Q: The target is a MazG nucleotide pyrophosphohydrolase family protein from Rhizobiaceae: MSTISLRDLAAPECEALLEKLALTLERNADWAATEGDDELEALMRVVGSGILSVAHDLAAADIFLVEDVAARAVSLITTFHVKYPHYPIGPNLH

The starting binder is an antibody Fv, with heavy (HC) and light (LC) chains each numbered sequentially: VH: EVQLVQSGAEVKKPGESLKISCKGSGYPKIRDGIGWVRQMPGKGLEWMGIIQPYFSFITYSPSFQGQVTISADKSITTAYLQWSSLKASDTAMYYCARILNNREEVKLHWGQGTLVTVSS VL: DIVMTQTPLSSPVTLGQPASISCRSSQSLVTKKGNTYLYWLQQRPGQPPRLLIYEASKRYSGVPDRFSGSGAGTDFTLKISRVEAEDVGVYYCMQGMEEPLTFGGGTKVEIK

Folding the sequences together gives this model.
Amino acid sequence: MSTISLRDLAAPECEALLEKLALTLERNADWAATEGDDELEALMRVVGSGILSVAHDLAAADIFLVEDVAARAVSLITTFHVKYPHYPIGPNLH
Amino acid sequence: EVQLVQSGAEVKKPGESLKISCKGSGYPKIRDGIGWVRQMPGKGLEWMGIIQPYFSFITYSPSFQGQVTISADKSITTAYLQWSSLKASDTAMYYCARILNNREEVKLHWGQGTLVTVSS
Amino acid sequence: DIVMTQTPLSSPVTLGQPASISCRSSQSLVTKKGNTYLYWLQQRPGQPPRLLIYEASKRYSGVPDRFSGSGAGTDFTLKISRVEAEDVGVYYCMQGMEEPLTFGGGTKVEIK
Repeated sequence: MSTISLRDLAAPECEALLEKLALTLERNADWAATEGDDELEALMRVVGSGILSVAHDLAAADIFLVEDVAARAVSLITTFHVKYPHYPIGPNLH
Repeated sequence: EVQLVQSGAEVKKPGESLKISCKGSGYPKIRDGIGWVRQMPGKGLEWMGIIQPYFSFITYSPSFQGQVTISADKSITTAYLQWSSLKASDTAMYYCARILNNREEVKLHWGQGTLVTVSS
Repeated sequence: DIVMTQTPLSSPVTLGQPASISCRSSQSLVTKKGNTYLYWLQQRPGQPPRLLIYEASKRYSGVPDRFSGSGAGTDFTLKISRVEAEDVGVYYCMQGMEEPLTFGGGTKVEIK
């Protein structure tokens, strides 16, 4: 996440961020599949596709809901990178 | 206008269970939170917790963690507040509130309240 | 948790005179871009609370202009310019900056 909090983003910027997190999850799920890590693959794919399916409405939701979803996504991305530290980090993540 | 309709007043004895409800009309499945607030007789408002119904994310205030259960039905039109074993100190008015707060829009709409009386 | 401290506990006011209620938070309620997560609620006797002010200073729809909010950071004030009989009740500040949401202890406004 950048230096700007989610609650300061306009809805289209928030939607774009949520979509980037979701796409990162799906990309990491593909990698987890190549490692045979079926449990992590499934979890990241469910969360990623879930966010993508509702990203527009979610971006206009209550700020605590948006932050909770984003925090869950970041936590999974973090878990993935701890487990597979040589896999490249996505272009817009820190 | 958004209507939040709570279940009716309850008179209970200590040790009994209770589940009260808050039904909303027209609230979006994704956007809003449903919170619960306690007001003990003659006292102020206390935030108990909030459920984000679409994802079933629940955050409890620390003094209520483990004391009550917040939930919502599968359709996410009704939120619930539940005690497994009531105490006399649970006597209070309980409000639900529909909450939306984002950078563009603020909603805070309240149910009519459910009076719960717990006495021997 | 953010602690909200409200003063006074009771504000007896002569009809038509102003009332002023103070709220202090234990942490800043303002984001980097200046968004403020401070709310004022009114609870008339026997009624549920209702929203009066959001973002510290913005009146919610249908709220008379005799209600005004001000403040920034951690110090906030609700003013009623000319108290009317219908303004009797308890006023609460509430923060929406972080979970769990928290209320001030309340200020009872009454006509003396």

Where do they meet?

A: The HC loops cover the target from Val54 to Val69, two helical stretches and the loop between them. The LC reaches target Arg7, Asp8, Ile63 and Phe64. All structures and outcomes here are computed predictions, not measurements.

Q: How does the first trial, HC R31K/F57G/I99L, fare?

A: It ranks worse, so the start remains the reference, the best design so far. There, HC Arg31 lies against target Ala61, and HC Phe57 against Asp68 and Val69. Losing the ring may hurt, but the variant has no reliable placement to confirm it.

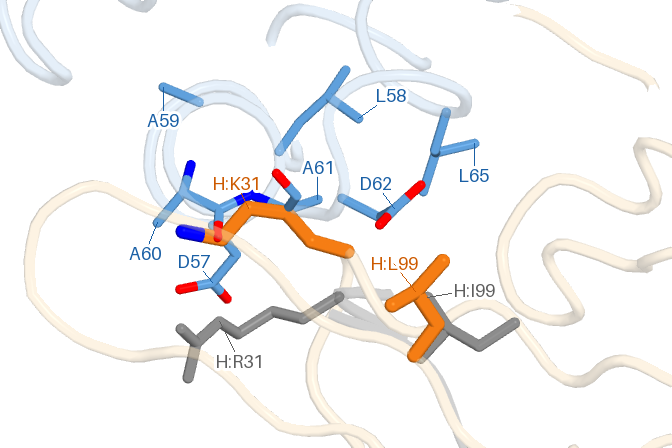
HC R31K/I99L overlaid on the reference pose near target Ala61 and Asp62, with old side chains gray, new ones orange and target residues blue. Throughout, dashed lines are the polar contacts of just the one model drawn; the text goes by what most predictions agree on, which may be fewer bonds.

Q: What about HC F55W alone?

A: It is predicted to diminish binding. HC Phe55 contacts target Val69; the tryptophan variant cannot be placed with confidence, so contacts leave the drop unexplained.

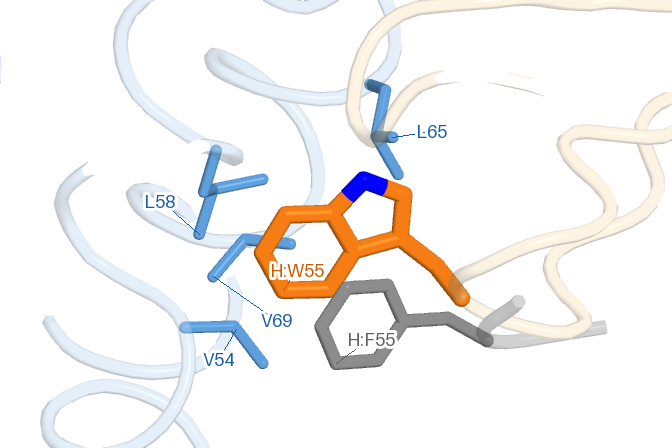
HC F55W overlaid on the reference pose near target Val54, Leu58, Leu65 and Val69.

Q: And HC P28N/Q52N/F55W/L100N?

A: This ranks far better and becomes the reference. The pose shifts, and HC Trp55 spreads across target Val54, Leu58, Leu65 and Val69, a hydrophobic patch suited to a broad ring. HC Asn52 keeps the Leu65 contact, HC Asn100 hydrogen-bonds to the backbone of target Ala60 and Asp62, and HC Asn28 grazes target Asp57, which gains a salt bridge from HC Arg31. Since F55W alone ranks worse, any benefit from tryptophan seems to depend on the accompanying edits.

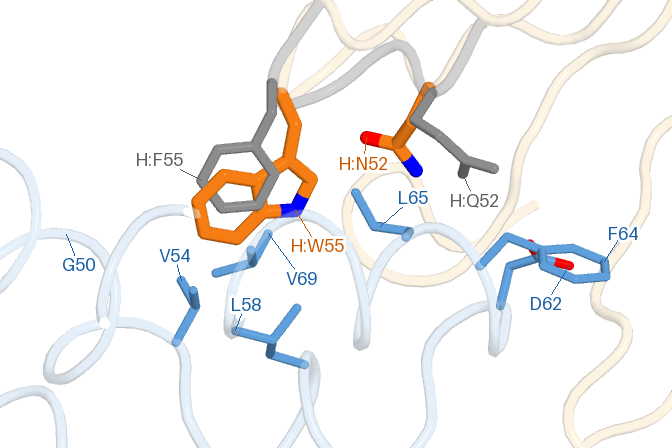
HC F55W/Q52N beside target Val54, Leu58, Leu65 and Val69.

Q: What does HC I99Y/N101E/R103E do?

A: It comes out far behind in the prediction. In the reference, HC Asn101 engages target Asp62 and Ile63, and HC Arg103 bonds to the Asp8 backbone. Two glutamates near these aspartates may be repelled, though the variant's pose is uncertain.

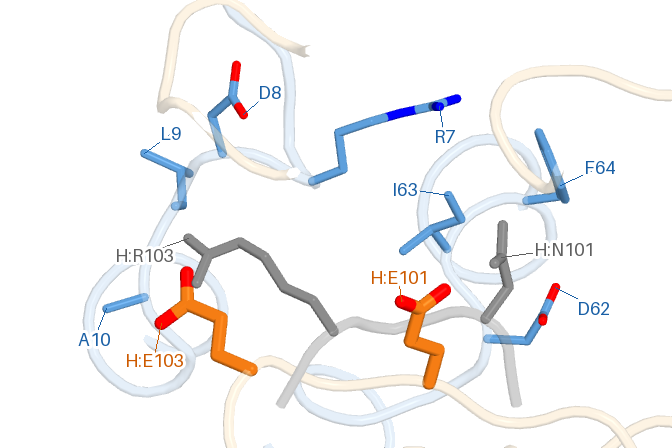
HC N101E/R103E overlaid on the reference pose near target Asp8, Asp62 and Ile63.

Q: How about HC D32S/I99L/R103P?

A: It is predicted to boost binding and is carried forward. HC Pro103 trades the bond to target Asp8 for nonpolar contact with Ile63, while HC Ser32 and Leu99 only brush the target. HC Asn28 gains a hydrogen bond to target Asp57, though HC Glu104 and Glu105 lose contacts. Removing an aspartate may suit this acidic site, but no edit is isolated.

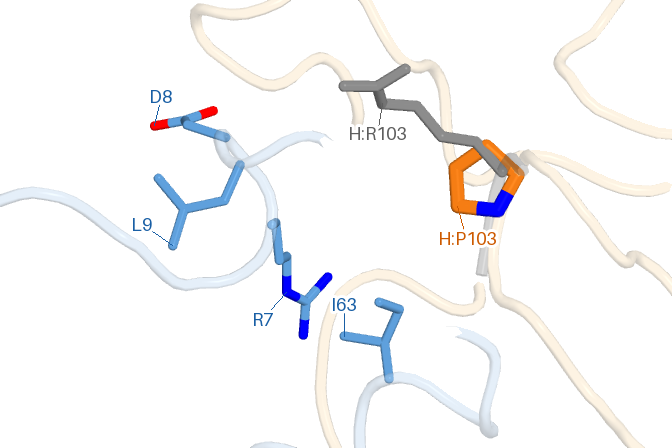
HC R103P beside target Asp8 and Ile63.

Q: What happens with HC N28D/W55F plus LC M97E/E99V?

A: The design ranks far lower. HC Asp28 loses the bond to target Asp57, plausibly through repulsion, and HC Phe55 gives up target Val54, Leu58, Leu65 and Arg72. The LC replacements keep their contacts with target Arg7 and Phe64, which casts more suspicion on the HC pair.

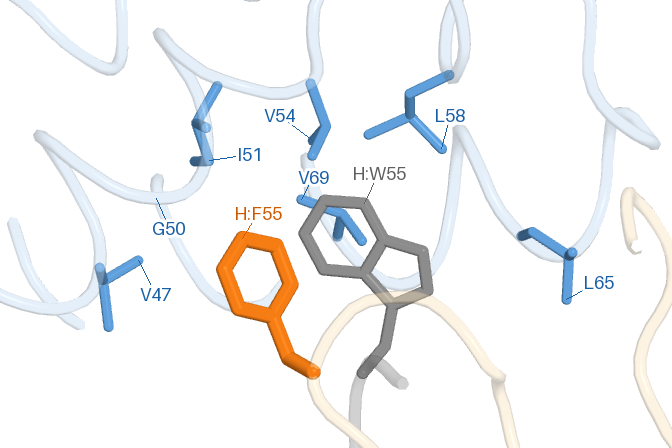
HC W55F among target Ile51, Val54, Leu58, Leu65 and Val69.

Q: And HC I30V/R31Y/F57Y?

A: By the model, it is far less likely to bind. HC Tyr31 hydrogen-bonds to target Asp57 but lacks arginine's salt bridge there and its backbone bond to Asp62. The shorter HC Val30 only skims target Val54, and HC Tyr57 loses target Val69 and Arg72. All three may contribute.

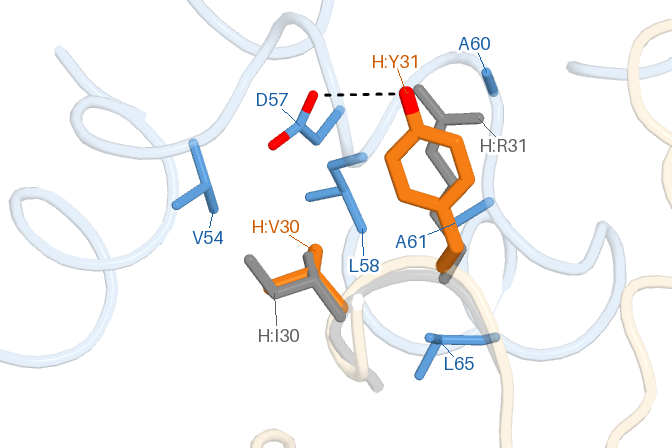
HC R31Y/I30V beside target Val54, Asp57 and Ala61.

Q: What of HC N100L, which restores the starting residue?

A: It ranks higher and becomes the reference. HC Leu100 gives up asparagine's hydrogen bonds to the target backbone but still rests against Ala61 and Asp62, and neighboring HC Asn101 now pairs backbone to backbone with target Ile63. Nonpolar fit and this pairing apparently outweigh the lost bonds.

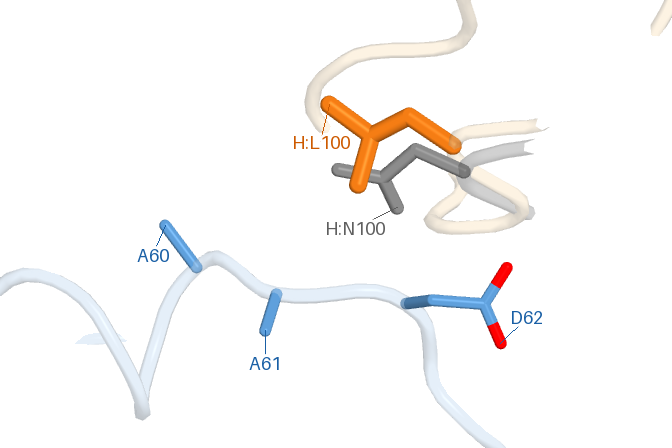
HC N100L beside target Ala60, Ala61 and Asp62.

Q: How does HC N28S/N101R with LC E99L compare?

A: It ranks far worse. HC Ser28 loses target Asp57, and HC Asn102 lets go of target Ala61 and Ile63. HC Arg101 keeps its backbone bonds and, like LC Leu99, touches target Phe64, so the cost may lie in the shorter serine or a disturbed neighbor.

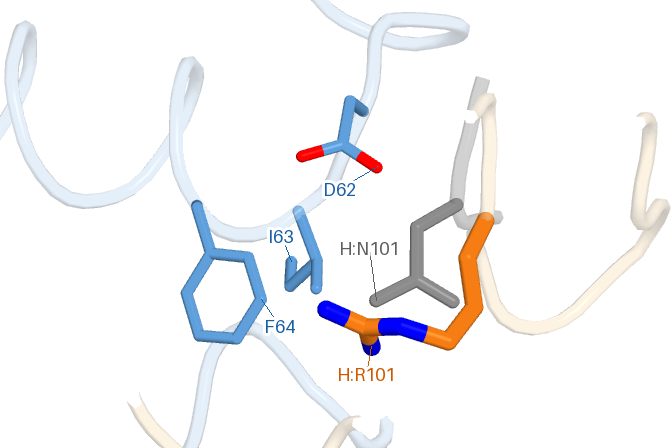
HC N101R beside target Asp62, Ile63 and Phe64.

Q: And the single edit HC N52E?

A: Predicted binding diminishes sharply. HC Asn52 sits against target Leu65. No dependable pose emerges for glutamate, but burying a charge beside that hydrophobic side chain would probably be costly.

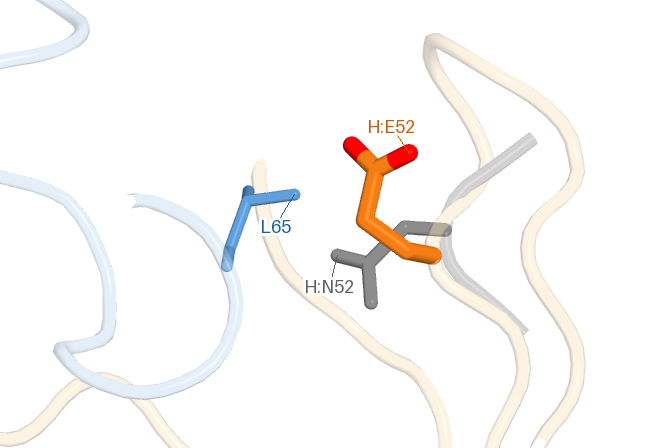
HC N52E overlaid on the reference pose near target Leu65.

Q: What does LC K32L do?

A: It falls far behind in the prediction. LC Lys32 only grazes target Asp8, and leucine makes no lasting contact. Yet the pose shifts: HC Trp55 and Phe57 lose target Arg72, and HC Asn102 loses Ile63. The lysine's charge may help orient the antibody.

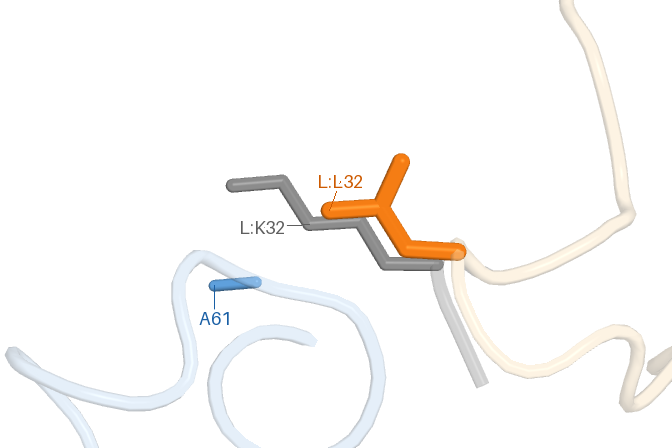
LC K32L, with the old binder overlaid on the new pose and target Ala61 shown.

Q: How about HC F57S/L100F with LC Y37D?

A: That design is much less likely to bind, by the model. It removes two aromatic rings: HC Phe57 from target Leu65, Asp68, Val69 and Arg72, and LC Tyr37 from Arg7 and Ile63. Small polar residues probably cannot cover those surfaces, though the variant has no trustworthy placement.

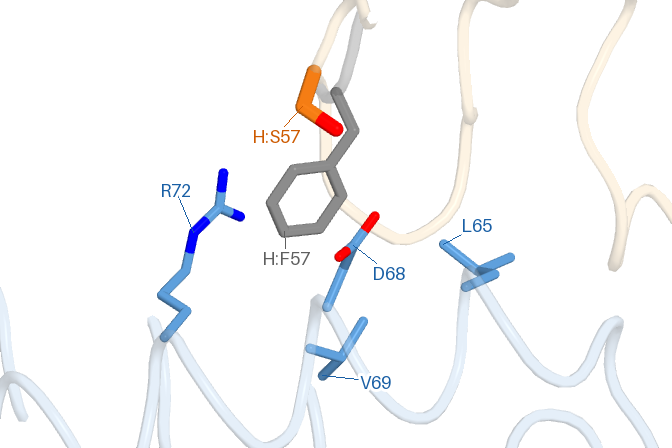
HC F57S overlaid on the reference pose near target Leu65, Asp68, Val69 and Arg72.

Q: And HC N52M/N101I/P103W with LC K33N?

A: It ranks far lower. In a shifted pose, HC Ile101 loses the backbone bonds to target Asp62 and Ile63, and HC Trp103 merely brushes Ala11. HC Met52 retains target Leu65, while LC Asn33 trades target Asp8 for a bond to the Leu9 backbone. The lost pairing with the target loop is a plausible cause.

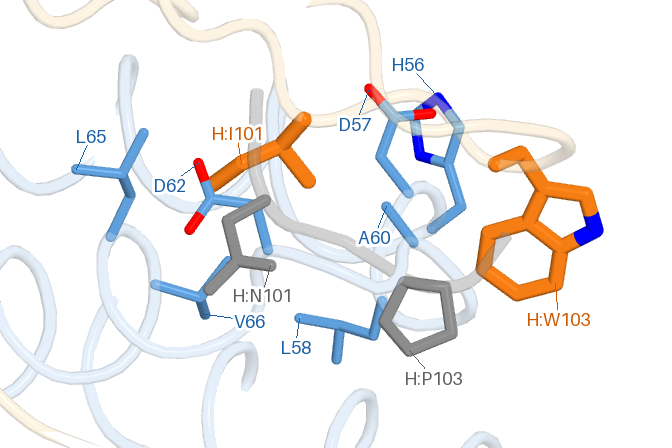
HC P103W/N101I, with the old binder overlaid on the new pose near target Asp57, Ala60 and Asp62.

Q: What comes of HC T59R/L100N/E104N plus LC E99V?

A: It comes out behind in the prediction. HC Arg59 gains a salt bridge to target Asp68, and LC Val99 removes a like charge nearby, but HC Asn52 loses target Leu65 and HC Phe57 loses Val69 and Arg72. HC Asn104 stays peripheral. Those losses, or undoing the favorable HC Leu100, may outweigh the better charge match.

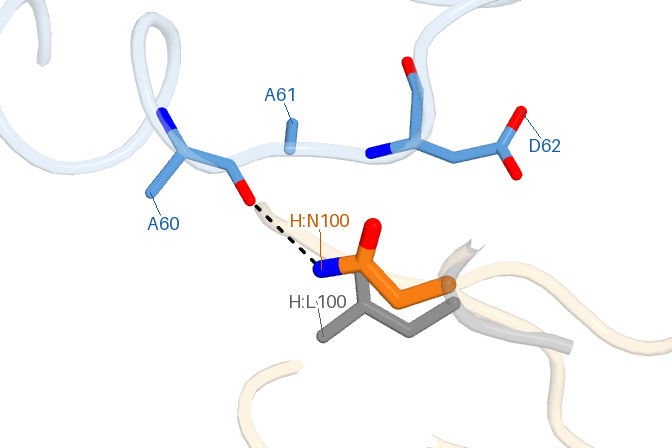
HC L100N beside target Ala60, Ala61 and Asp62.

Q: How does HC Y54R/L99K/N101L fare?

A: It is predicted to diminish binding greatly. HC Lys99 forms a salt bridge with target Asp62, but HC Arg54 scarcely reaches target Val54, where tyrosine rests. HC Leu101, HC Asn102 and LC Tyr37 all lose target Ile63. One ion pair seems poor compensation for that much nonpolar contact.

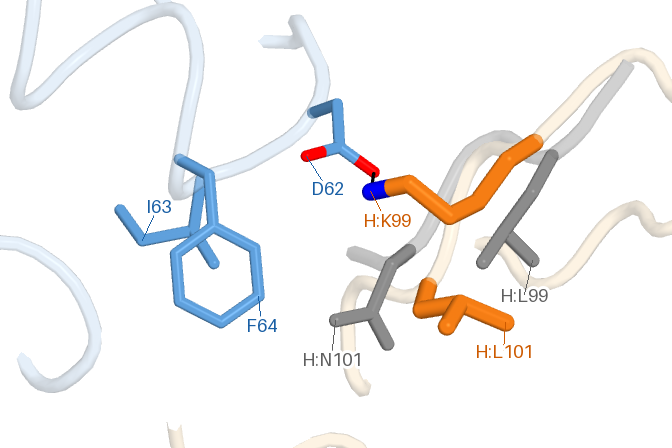
HC N101L/L99K beside target Asp62, Ile63 and Phe64.

Q: And HC I30V/R31K/Y54W/L99V?

A: It ranks about level, and the reference stays. HC Val30 and Trp54 keep target Val54, and HC Val99 still grazes Asp62. HC Lys31 loses the salt bridge to target Asp57 but retains its close fit and backbone bond to Asp62. These conservative edits apparently preserve enough.

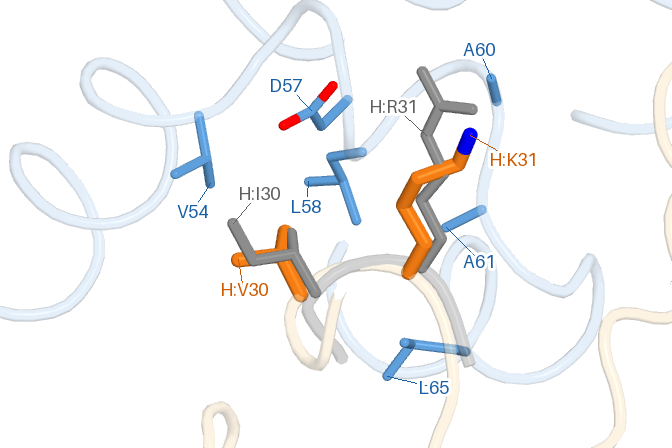
HC R31K/I30V beside target Val54, Asp57 and Ala61.

Q: Which design ranks highest overall?

A: The one from the HC N100L trial, which differs from the start by HC P28N/D32S/Q52N/F55W/I99L/R103P. It ranks far better than the start, with a confidently predicted interface: VH: EVQLVQSGAEVKKPGESLKISCKGSGYNKIRSGIGWVRQMPGKGLEWMGIINPYWSFITYSPSFQGQVTISADKSITTAYLQWSSLKASDTAMYYCARLLNNPEEVKLHWGQGTLVTVSS VL: DIVMTQTPLSSPVTLGQPASISCRSSQSLVTKKGNTYLYWLQQRPGQPPRLLIYEASKRYSGVPDRFSGSGAGTDFTLKISRVEAEDVGVYYCMQGMEEPLTFGGGTKVEIK

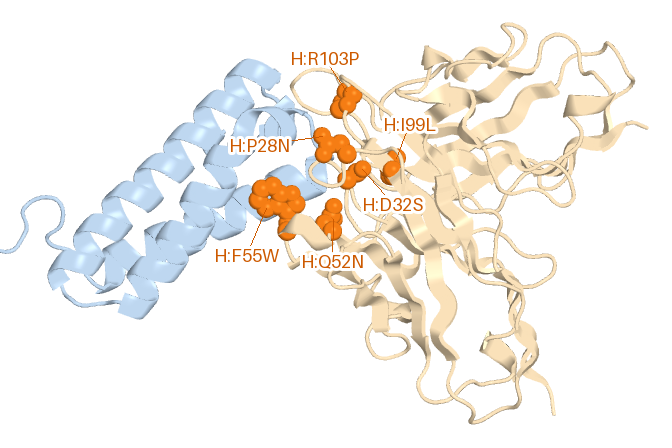
The final complex, with the target pale blue, the binder pale orange and side chains that differ from the start as orange spheres.

Q: What does this target want from a binder?

A: The predictions favor aromatic cover for the target's helical patch around Val54, Leu58, Leu65 and Val69: tyrosine or tryptophan at HC 54, HC Phe57, and HC Trp55 in the company of small, neutral HC Asn52. Along the target loop, they favor hydrophobic HC Leu100, backbone pairing from HC Asn101, and HC Asn102 and LC Tyr37 against target Ile63.

Near target Asp57, they favor hydrogen-bonding HC Asn28 and a long, basic side chain at HC 31. LC Lys32 is worth keeping near target Asp8 despite its faint contact.

Designs that add acids at HC 28, 52, 101 or 103, strip interface rings, or gain a salt bridge at the expense of nonpolar contact rank lower, although most of that evidence comes from combined edits.